The target was 2-amino-4-hydroxy-6-hydroxymethyldihydropteridine pyrophosphokinase from unclassified Alphaproteobacteria.

Target sequence: MILIAIGSNLPHPVLGTPVEVCLTALETISKRGCEVTGCSRWYRSSPIDATGQPDYVNGMISVQSSLSPPALLRELHKIEAGFGRRRTVPNAARILDLDIIAYHEVISKGDPPPILPHPRMSKRAFVLLPLLDIAPDWVHPDSGIAGSELLEALSNDQVCQPITI

Starting minibinder sequence: MEINKKDVVKVAKKYNKKYGDEGDKFTEEEIEEIAKKVQDSGFEFDDEEDLFLLIAPAKINRKLKK

Predicted structure:
Amino acid sequence: MILIAIGSNLPHPVLGTPVEVCLTALETISKRGCEVTGCSRWYRSSPIDATGQPDYVNGMISVQSSLSPPALLRELHKIEAGFGRRRTVPNAARILDLDIIAYHEVISKGDPPPILPHPRMSKRAFVLLPLLDIAPDWVHPDSGIAGSELLEALSNDQVCQPITI
Amino acid sequence: MEINKKDVVKVAKKYNKKYGDEGDKFTEEEIEEIAKKVQDSGFEFDDEEDLFLLIAPAKINRKLKK
């Protein structure tokens, strides 16, 4: 199972709200030759270390692809680039974040990129909650820990709740 | 890079040439809307290639909002 996390927290001048950005990203990935086989609910999450930052919209999709992990990462980077950036602050956040969370059972140290599974997935409710919507029996290929166990181990201070679209 | 109507027209023509079936081409109205929104927003792209990569998402987005 190939798992891609989708996230946005900024409005797009052409594409609209963060929800609309994420929905557009899903369809853009599909049109670029990745067959979408599953889609999570969409979640609203609060940034952990940023007071006053907008909430994120987060989701997870599963896809079928013949692209290698590095080639898939390059395609996702092209999609992110097309969504653009706000340059109102130095190193301003991208409008769209796309991350490869898992690529089947592949374990990679990221030489070449990406690191697989995503190195920070185990500590993020905004990854684990949508992941479990589409893969409730998912097991981390390196640690052998179930996704449900990873979620239960998180502190209860992460705000991440499903939204109605 | 600064984005103006001329830049959007250029990349929309490139898109229409590469992907141009009937019904998928950009209209002049769509080009005007995109150019205005991008110019007014303070939004930036590194180059024309990145602007070109917005074009298909913009078309998809409009269809989803129907």

Every structure and every change in binding described here came from prediction, not measurement.

## Step 1: Leu54

The first replacement was p.Leu54Arg, in helix 3 of the binder, where the leucine grazed target His12, Leu15 and Gly82. For this binder, it was predicted to hinder binding.

The variant could not be placed on the target with confidence. A long, charged arginine probably suited this snug, partly nonpolar spot less well than leucine. The starting sequence remained the working design.

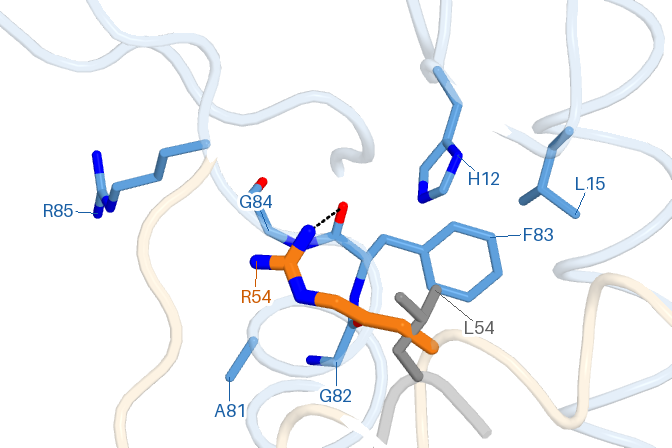
The p.Leu54Arg site near target His12, Leu15 and Gly82, with the old side chain gray, the new one orange and target residues blue. Each close-up shows one of several predicted models, with close polar atoms joined by dashes; the text goes by what most predictions agree on, which may be fewer bonds.

## Step 2: Lys37

Binder Lys37, in helix 2, lay against target Pro13 and Val14. Its replacement, p.Lys37Arg, amounted to a predicted downgrade to binding and was dropped.

No reliable pose emerged. Both residues are positive, so shape was a likelier cause than charge: lysine's slender hydrocarbon chain may have fitted these nonpolar partners better than a side chain ending in a broad guanidinium group.

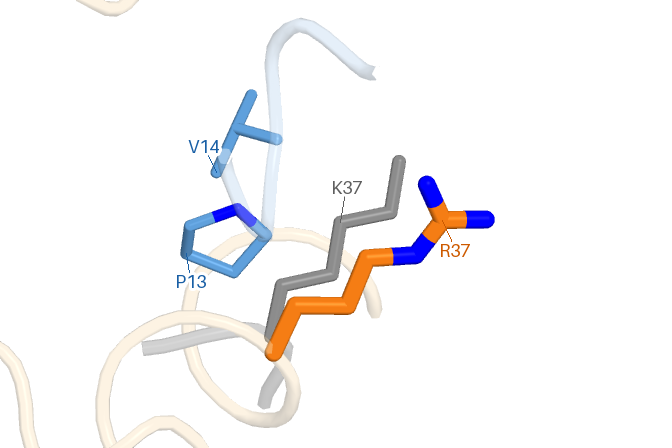
The p.Lys37Arg site beside target Pro13 and Val14.

## Step 3: Phe43 and Phe52

This step made p.Phe43Leu + p.Phe52Met. Binder Phe43, in the loop between helices 2 and 3, packed against target His12, Pro13, Gly84, Arg85, Arg86 and Ile95. Phe52, in helix 3, had no steady partner on the target. In the prediction, the pair left the binder holding the target far more tightly, and this variant became the working design.

Leu43 kept His12, Pro13 and Gly84, while Met52 stayed clear of the target. A smaller hydrophobic side chain may have settled more easily between the target's loops, or methionine may have improved the binder's internal packing. Neither replacement was tested alone, so the gain belonged to the pair.

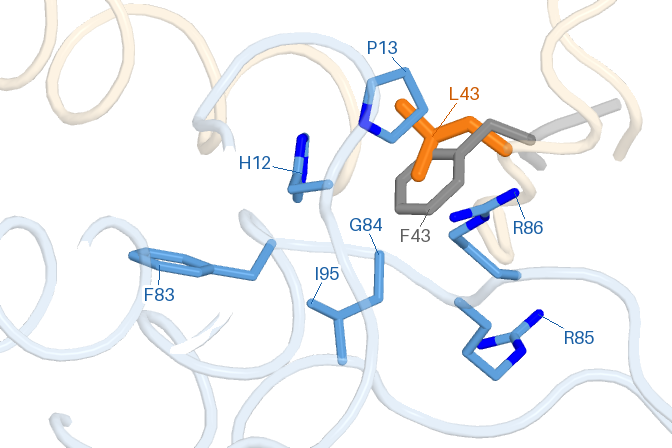
The p.Phe43Leu site among target His12, Pro13, Gly84, Arg85, Arg86 and Ile95.

## Step 4: Asn4

The replacement p.Asn4Asp altered a loop residue near the binder's N-terminus that made no lasting contact with the target. Predicted affinity was similar to that of the working design.

Asp4 did not engage the target either, so the added negative charge apparently had little to act on. Asn4 was retained.

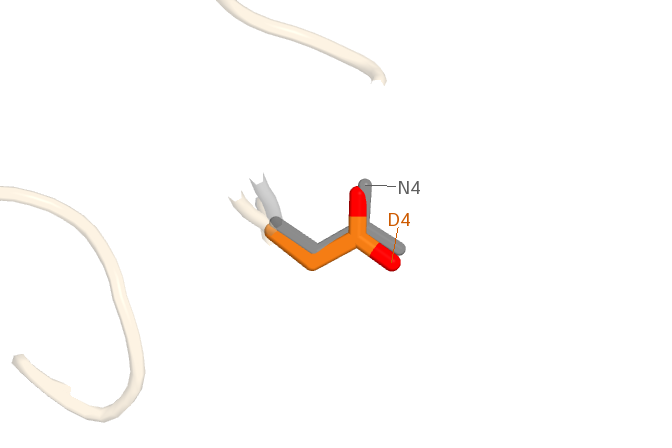
The p.Asn4Asp site, with no target residue near enough to be drawn.

## Step 5: Asn61

Binder Asn61, in helix 3, hydrogen-bonded to target Thr24 and the backbone of Leu15, and packed against both residues. The replacement p.Asn61Glu was notable because it severely impaired predicted binding.

The binder's position became uncertain, and the replacement was discarded. An asparagine amide can both donate and accept hydrogen bonds, whereas the longer, negatively charged glutamate ordinarily only accepts them. It probably could not reproduce the original arrangement.

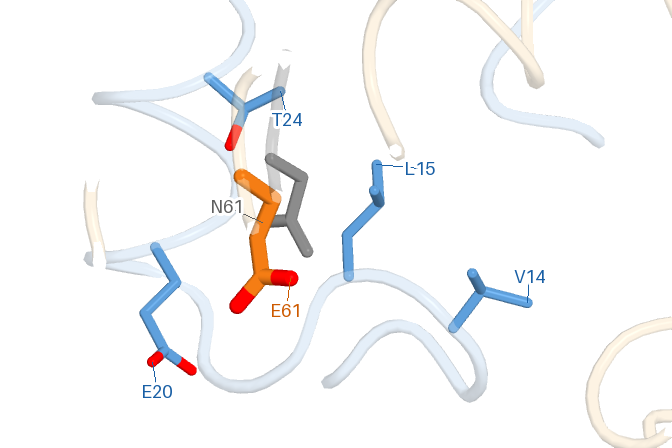
The p.Asn61Glu site near target Leu15, Glu20 and Thr24.

## Step 6: Ile60

Next came p.Ile60Lys, in helix 3, where the isoleucine rested on Glu27, Thr28 and Lys31 of a target helix. For this binder, the replacement was predicted to hinder binding greatly, and Ile60 stayed.

The modelling gave no dependable complex. Charged neighbors need not call for a charged partner, since glutamate and lysine also offer hydrocarbon stems to pack against. The incoming lysine probably covered that surface poorly, and may have been repelled by target Lys31.

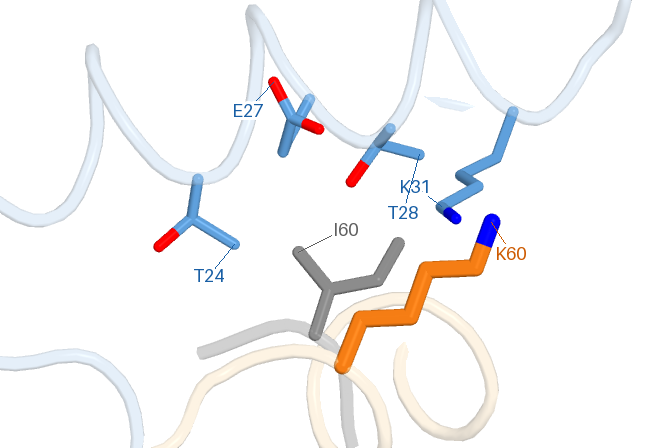
The p.Ile60Lys variant laid onto the earlier design's pose, beside target Thr24, Glu27, Thr28 and Lys31.

## Step 7: Ser41 and Glu44

In p.Ser41Met + p.Glu44Ile, both binder positions faced target loops. Ser41, in helix 2, touched Pro13. Glu44, in the following loop, made a backbone-to-backbone hydrogen bond with Arg85 and a salt bridge with Arg87. The pair was a major downgrade to predicted binding and was set aside.

Its pose was unresolved. Methionine may have been too large for the serine's place, or the β-branched isoleucine may have disturbed the loop's backbone pairing. The two effects could not be separated.

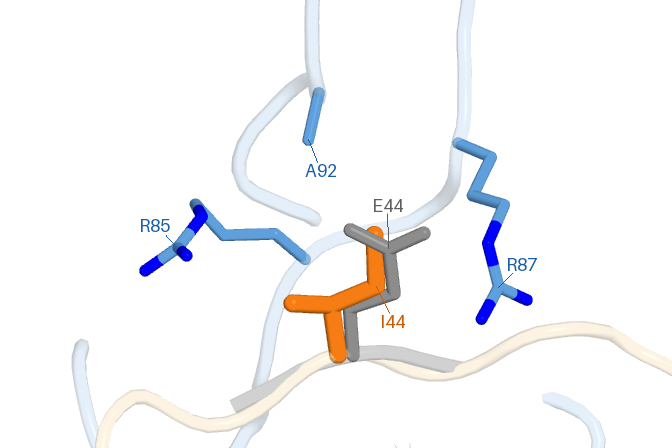
The p.Glu44Ile site near target Arg85 and Arg87.

## Step 8: Leu53

Binder Leu53, in helix 3, packed against target Lys78. Exchanging it for its isomer, p.Leu53Ile, was predicted to leave the binder gripping the target far less tightly.

Ile53 touched target Gly82 instead, and contacts disappeared elsewhere: binder Phe45 with Gly82, Ile60 with Thr28, and the hydrogen bond from Lys65 to the Leu15 backbone. Moving the branch closer to the main chain seemingly shifted how the whole helix sat. Leucine was kept.

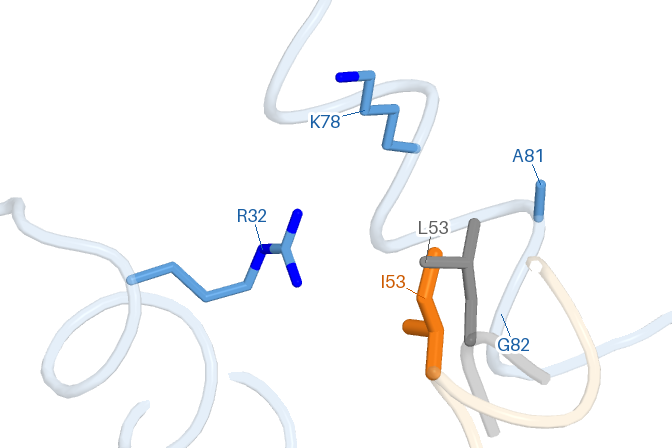
The p.Leu53Ile site near target Lys78, Ala81 and Gly82.

## Step 9: Leu43 and Leu54

This step combined p.Leu43His + p.Leu54Met. In the working design, the loop residue Leu43 contacted target His12, Pro13 and Gly84, and the helical Leu54 contacted His12 and Leu15. The variant's predicted affinity was much lower, and both leucines stayed.

No convincing binding arrangement was found. Histidine brought a polar ring to a packing position, and methionine changed the shape of its site. Either could have been responsible.

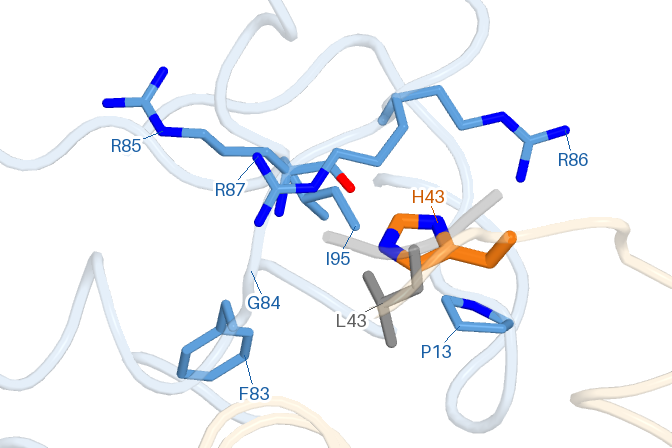
The p.Leu43His site near target Pro13, Gly84, Arg85, Arg86 and Ile95.

## Step 10: Leu54

The replacement p.Leu54Ile changed only the helix 3 residue lying against target His12 and Leu15. It was instructive because it sharply impaired predicted binding, and it was not adopted.

The complex could not be modelled reliably. Size and hydrophobicity were essentially unchanged, which pointed to shape. Isoleucine's β-branch may have crowded the site or suited the helix less well.

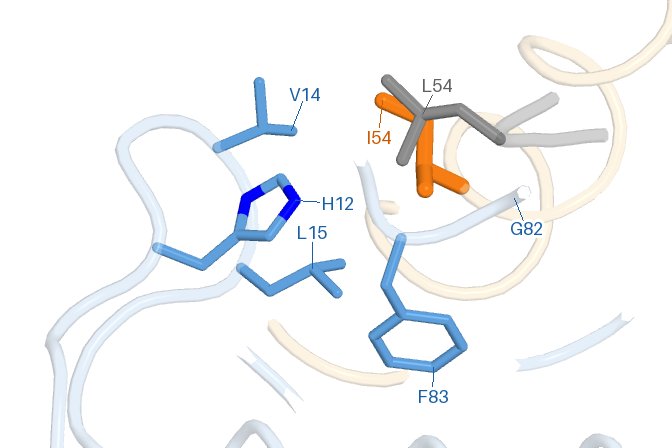
The p.Leu54Ile site near target His12, Val14, Leu15 and Gly82.

## Step 11: Leu43 and Leu54

The pair p.Leu43Asp + p.Leu54Pro replaced the loop leucine on target His12, Pro13 and Gly84 and the helical leucine on His12 and Leu15. For this binder, it was predicted to hinder binding severely.

The variant had no well-defined place on the target and was abandoned. Aspartate is costly to shield from water, and proline lacks the backbone amide hydrogen that helps hold a helix together. Both were plausible causes.

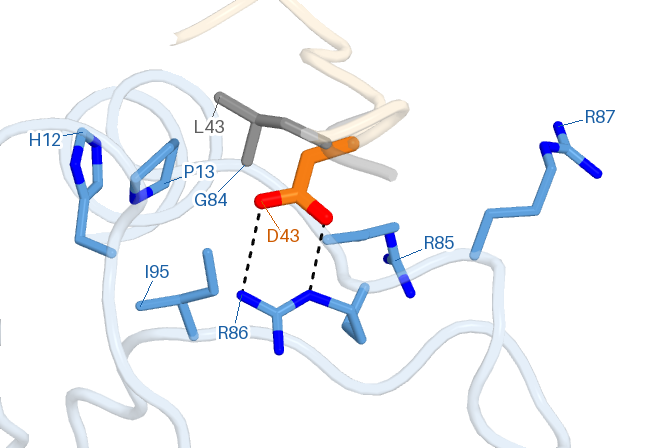
The p.Leu43Asp site among target His12, Pro13, Gly84, Arg85 and Arg86.

## Step 12: Leu43 and Asn61

In p.Leu43Tyr + p.Asn61Glu, the binder exchanged the leucine touching target His12, Pro13 and Gly84 and the asparagine bonded to Leu15 and Thr24. The result was a large predicted downgrade to binding, and the working design stood.

The pose was indeterminate. Because p.Asn61Glu had caused a large loss alone in step 5, it could account for this one, leaving little to be learned about tyrosine.

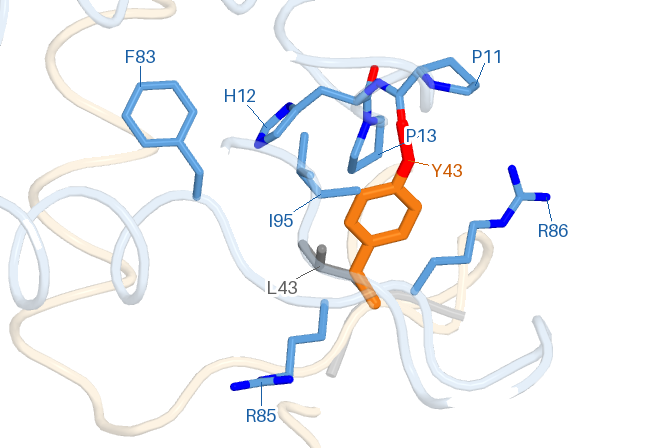
The p.Leu43Tyr site near target His12, Pro13, Arg85, Arg86 and Ile95.

## Step 13: Lys36

The replacement p.Lys36Glu reversed the charge of a helix 2 residue with no persistent target contact. It was predicted to leave the binder holding the target more tightly, and it joined the working design.

Glu36 made no steady contact either, so contacts did not explain the gain. A more favorable overall charge near the target's arginine-rich loop was one untested possibility.

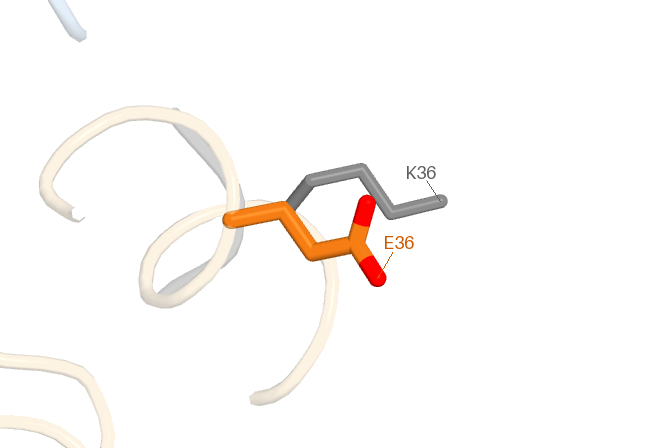
The p.Lys36Glu site, with no target residue close enough to be shown.

## Step 14: Glu33 and Leu43

This step made p.Glu33Lys + p.Leu43Glu. Binder Glu33, in helix 2, did not regularly touch the target, while Leu43 now packed against His12 and Pro13. Predicted affinity was far below that of the working design, and neither replacement was kept.

No trustworthy pose was obtained. Despite the nearby target arginines, glutamate may have been a poor substitute for nonpolar packing at position 43. The charge reversal at position 33 could also have contributed.

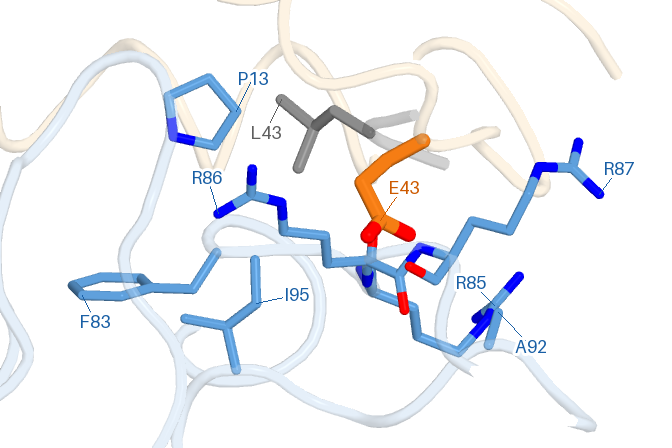
The p.Leu43Glu site in the variant laid onto the earlier design's pose, near target Pro13, Arg85, Arg86 and Arg87.

## Step 15: Leu54

With p.Leu54Val, the binder residue against target His12 and Leu15 became shorter. The replacement merited attention because it greatly impaired predicted binding, so leucine remained.

The binder again lacked a confident placement. Valine shares isoleucine's β-branch and has less reach. Together with the arginine result, this suggested a need for leucine's particular shape, whether for meeting the target or for supporting helix 3.

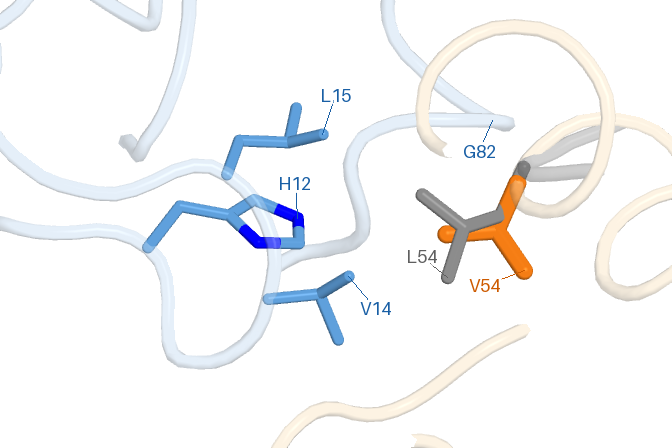
The p.Leu54Val site near target His12, Val14, Leu15 and Gly82.

## Step 16: Pro57

Binder Pro57 sat within helix 3, against target Phe83. For this binder, p.Pro57Ala was predicted to help binding, and it was carried into the working design.

Ala57 kept Phe83 and added Leu15. Binder Lys37 gained contact with target Pro13, and Leu53 with Ile79 and Gly82. Meanwhile, Leu54 lost His12 and Leu15, and Gly42 lost a backbone hydrogen bond to Arg87. Alanine favors helices and restores the amide hydrogen missing in proline, so a more regular helix probably settled onto the target differently.

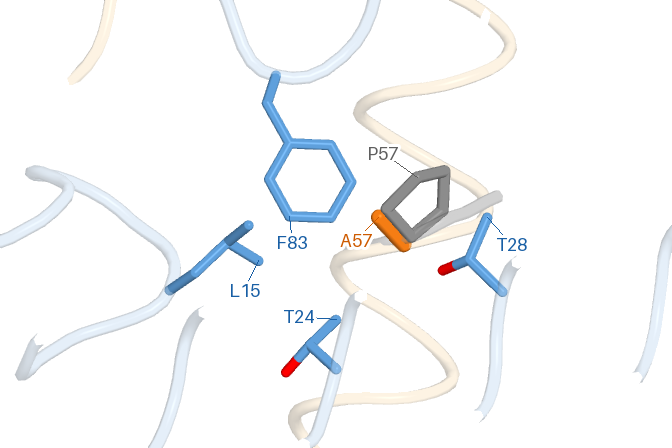
The p.Pro57Ala site near target Leu15, Thr24, Thr28 and Phe83.

## Step 17: Asp46

The replacement p.Asp46Lys changed a binder loop residue that formed a salt bridge with target Arg85. It counted as roughly neutral for predicted binding, and Asp46 was retained.

Lys46 had no stable partner on the target. The bridge evidently contributed little, perhaps because water competes well for exposed charges and the lysine could turn away.

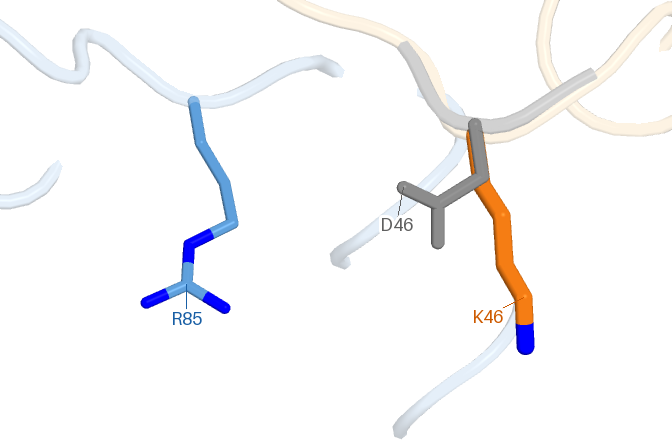
The p.Asp46Lys site beside target Arg85.

## Step 18: Asp50 and Ile60

Both replacements in p.Asp50Ala + p.Ile60Met lay in helix 3. Binder Asp50 touched target Ala81, and Ile60 covered Thr24, Glu27, Thr28 and Lys31. The pair was predicted to leave the binder holding the target less tightly and was not carried forward.

Ala50 still met Ala81, and Met60 kept all its predecessor's partners except Thr24. Binder Glu49 gained a salt bridge with target Lys78 and Leu54 regained Leu15, but Leu53 lost Phe83. Flexible methionine may have packed less well than compact isoleucine, although the alanine could equally have been at fault.

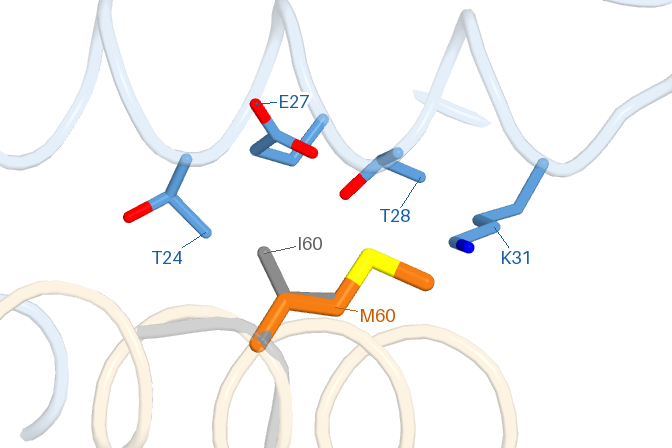
The p.Ile60Met site against target Thr24, Glu27, Thr28 and Lys31.

## Step 19: Glu44

The replacement p.Glu44Arg reversed the charge of the binder loop residue that paired with the backbone of target Arg85 and formed a salt bridge with Arg87. Predicted affinity was about the same, so Glu44 stayed.

Arg44 preserved the backbone hydrogen bond and packed against Arg87. The main-chain pairing thus seemed more important than the charge, and the missing salt bridge alone was unlikely to explain step 7.

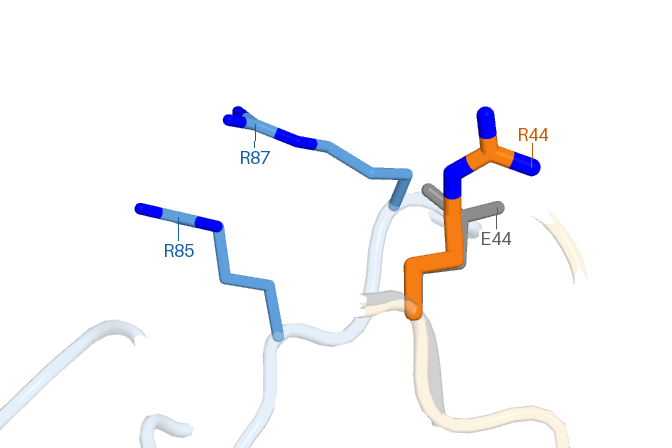
The p.Glu44Arg site beside target Arg85 and Arg87.

## What the target favored

The best design carried p.Lys36Glu + p.Phe43Leu + p.Phe52Met + p.Pro57Ala. It was predicted to bind far better than the starting design, with a confidently modelled interface.

Final sequence: MEINKKDVVKVAKKYNKKYGDEGDKFTEEEIEEIAEKVQDSGLEFDDEEDLMLLIAAAKINRKLKK

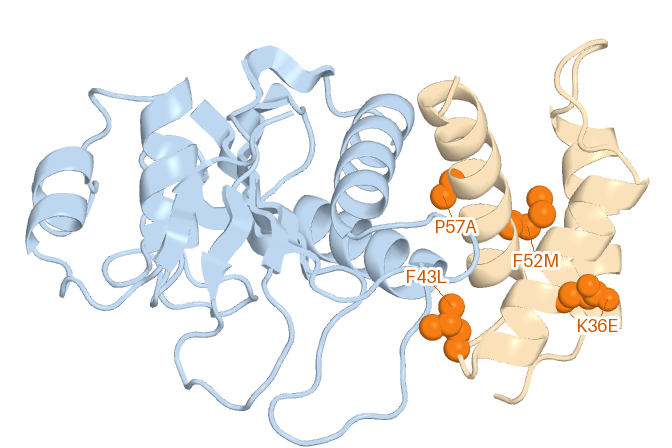
The whole final complex, with the target pale blue, the binder pale orange and side chains that differ from the start as orange spheres.

Along binder helix 3, the predictions favored closely fitted side chains: leucine at 53 against target Ile79, Gly82 and Phe83, a small, helix-forming alanine at 57 against Leu15 and Phe83, and isoleucine at 60 across Thr24, Glu27, Thr28 and Lys31. Position 61 called for asparagine's hydrogen bonds to Thr24 and the Leu15 backbone. Leucine was also preferred at 54, although it made no steady target contact in the final model.

At the target's loops, the favored binder had Lys37 on Pro13 and Val14, a small Ser41 on Pro13, and a hydrophobic Leu43 among His12, Pro13, Arg86 and Ile95. The backbone of residue 44 paired with Arg85, while the salt bridges from positions 44 and 46 appeared individually dispensable. Away from the target, glutamate was favored at 36, and Met52 was supported only together with Leu43.

The predictions argued against β-branched residues at 53 and 54, arginine at 37 and 54, proline at 57, lysine at 60 and glutamate at 61. Polar or charged residues at 43 also fared badly, though always alongside another replacement. Overall, they favored matching side-chain shape and preserving hydrogen bonds over pairing surface charges.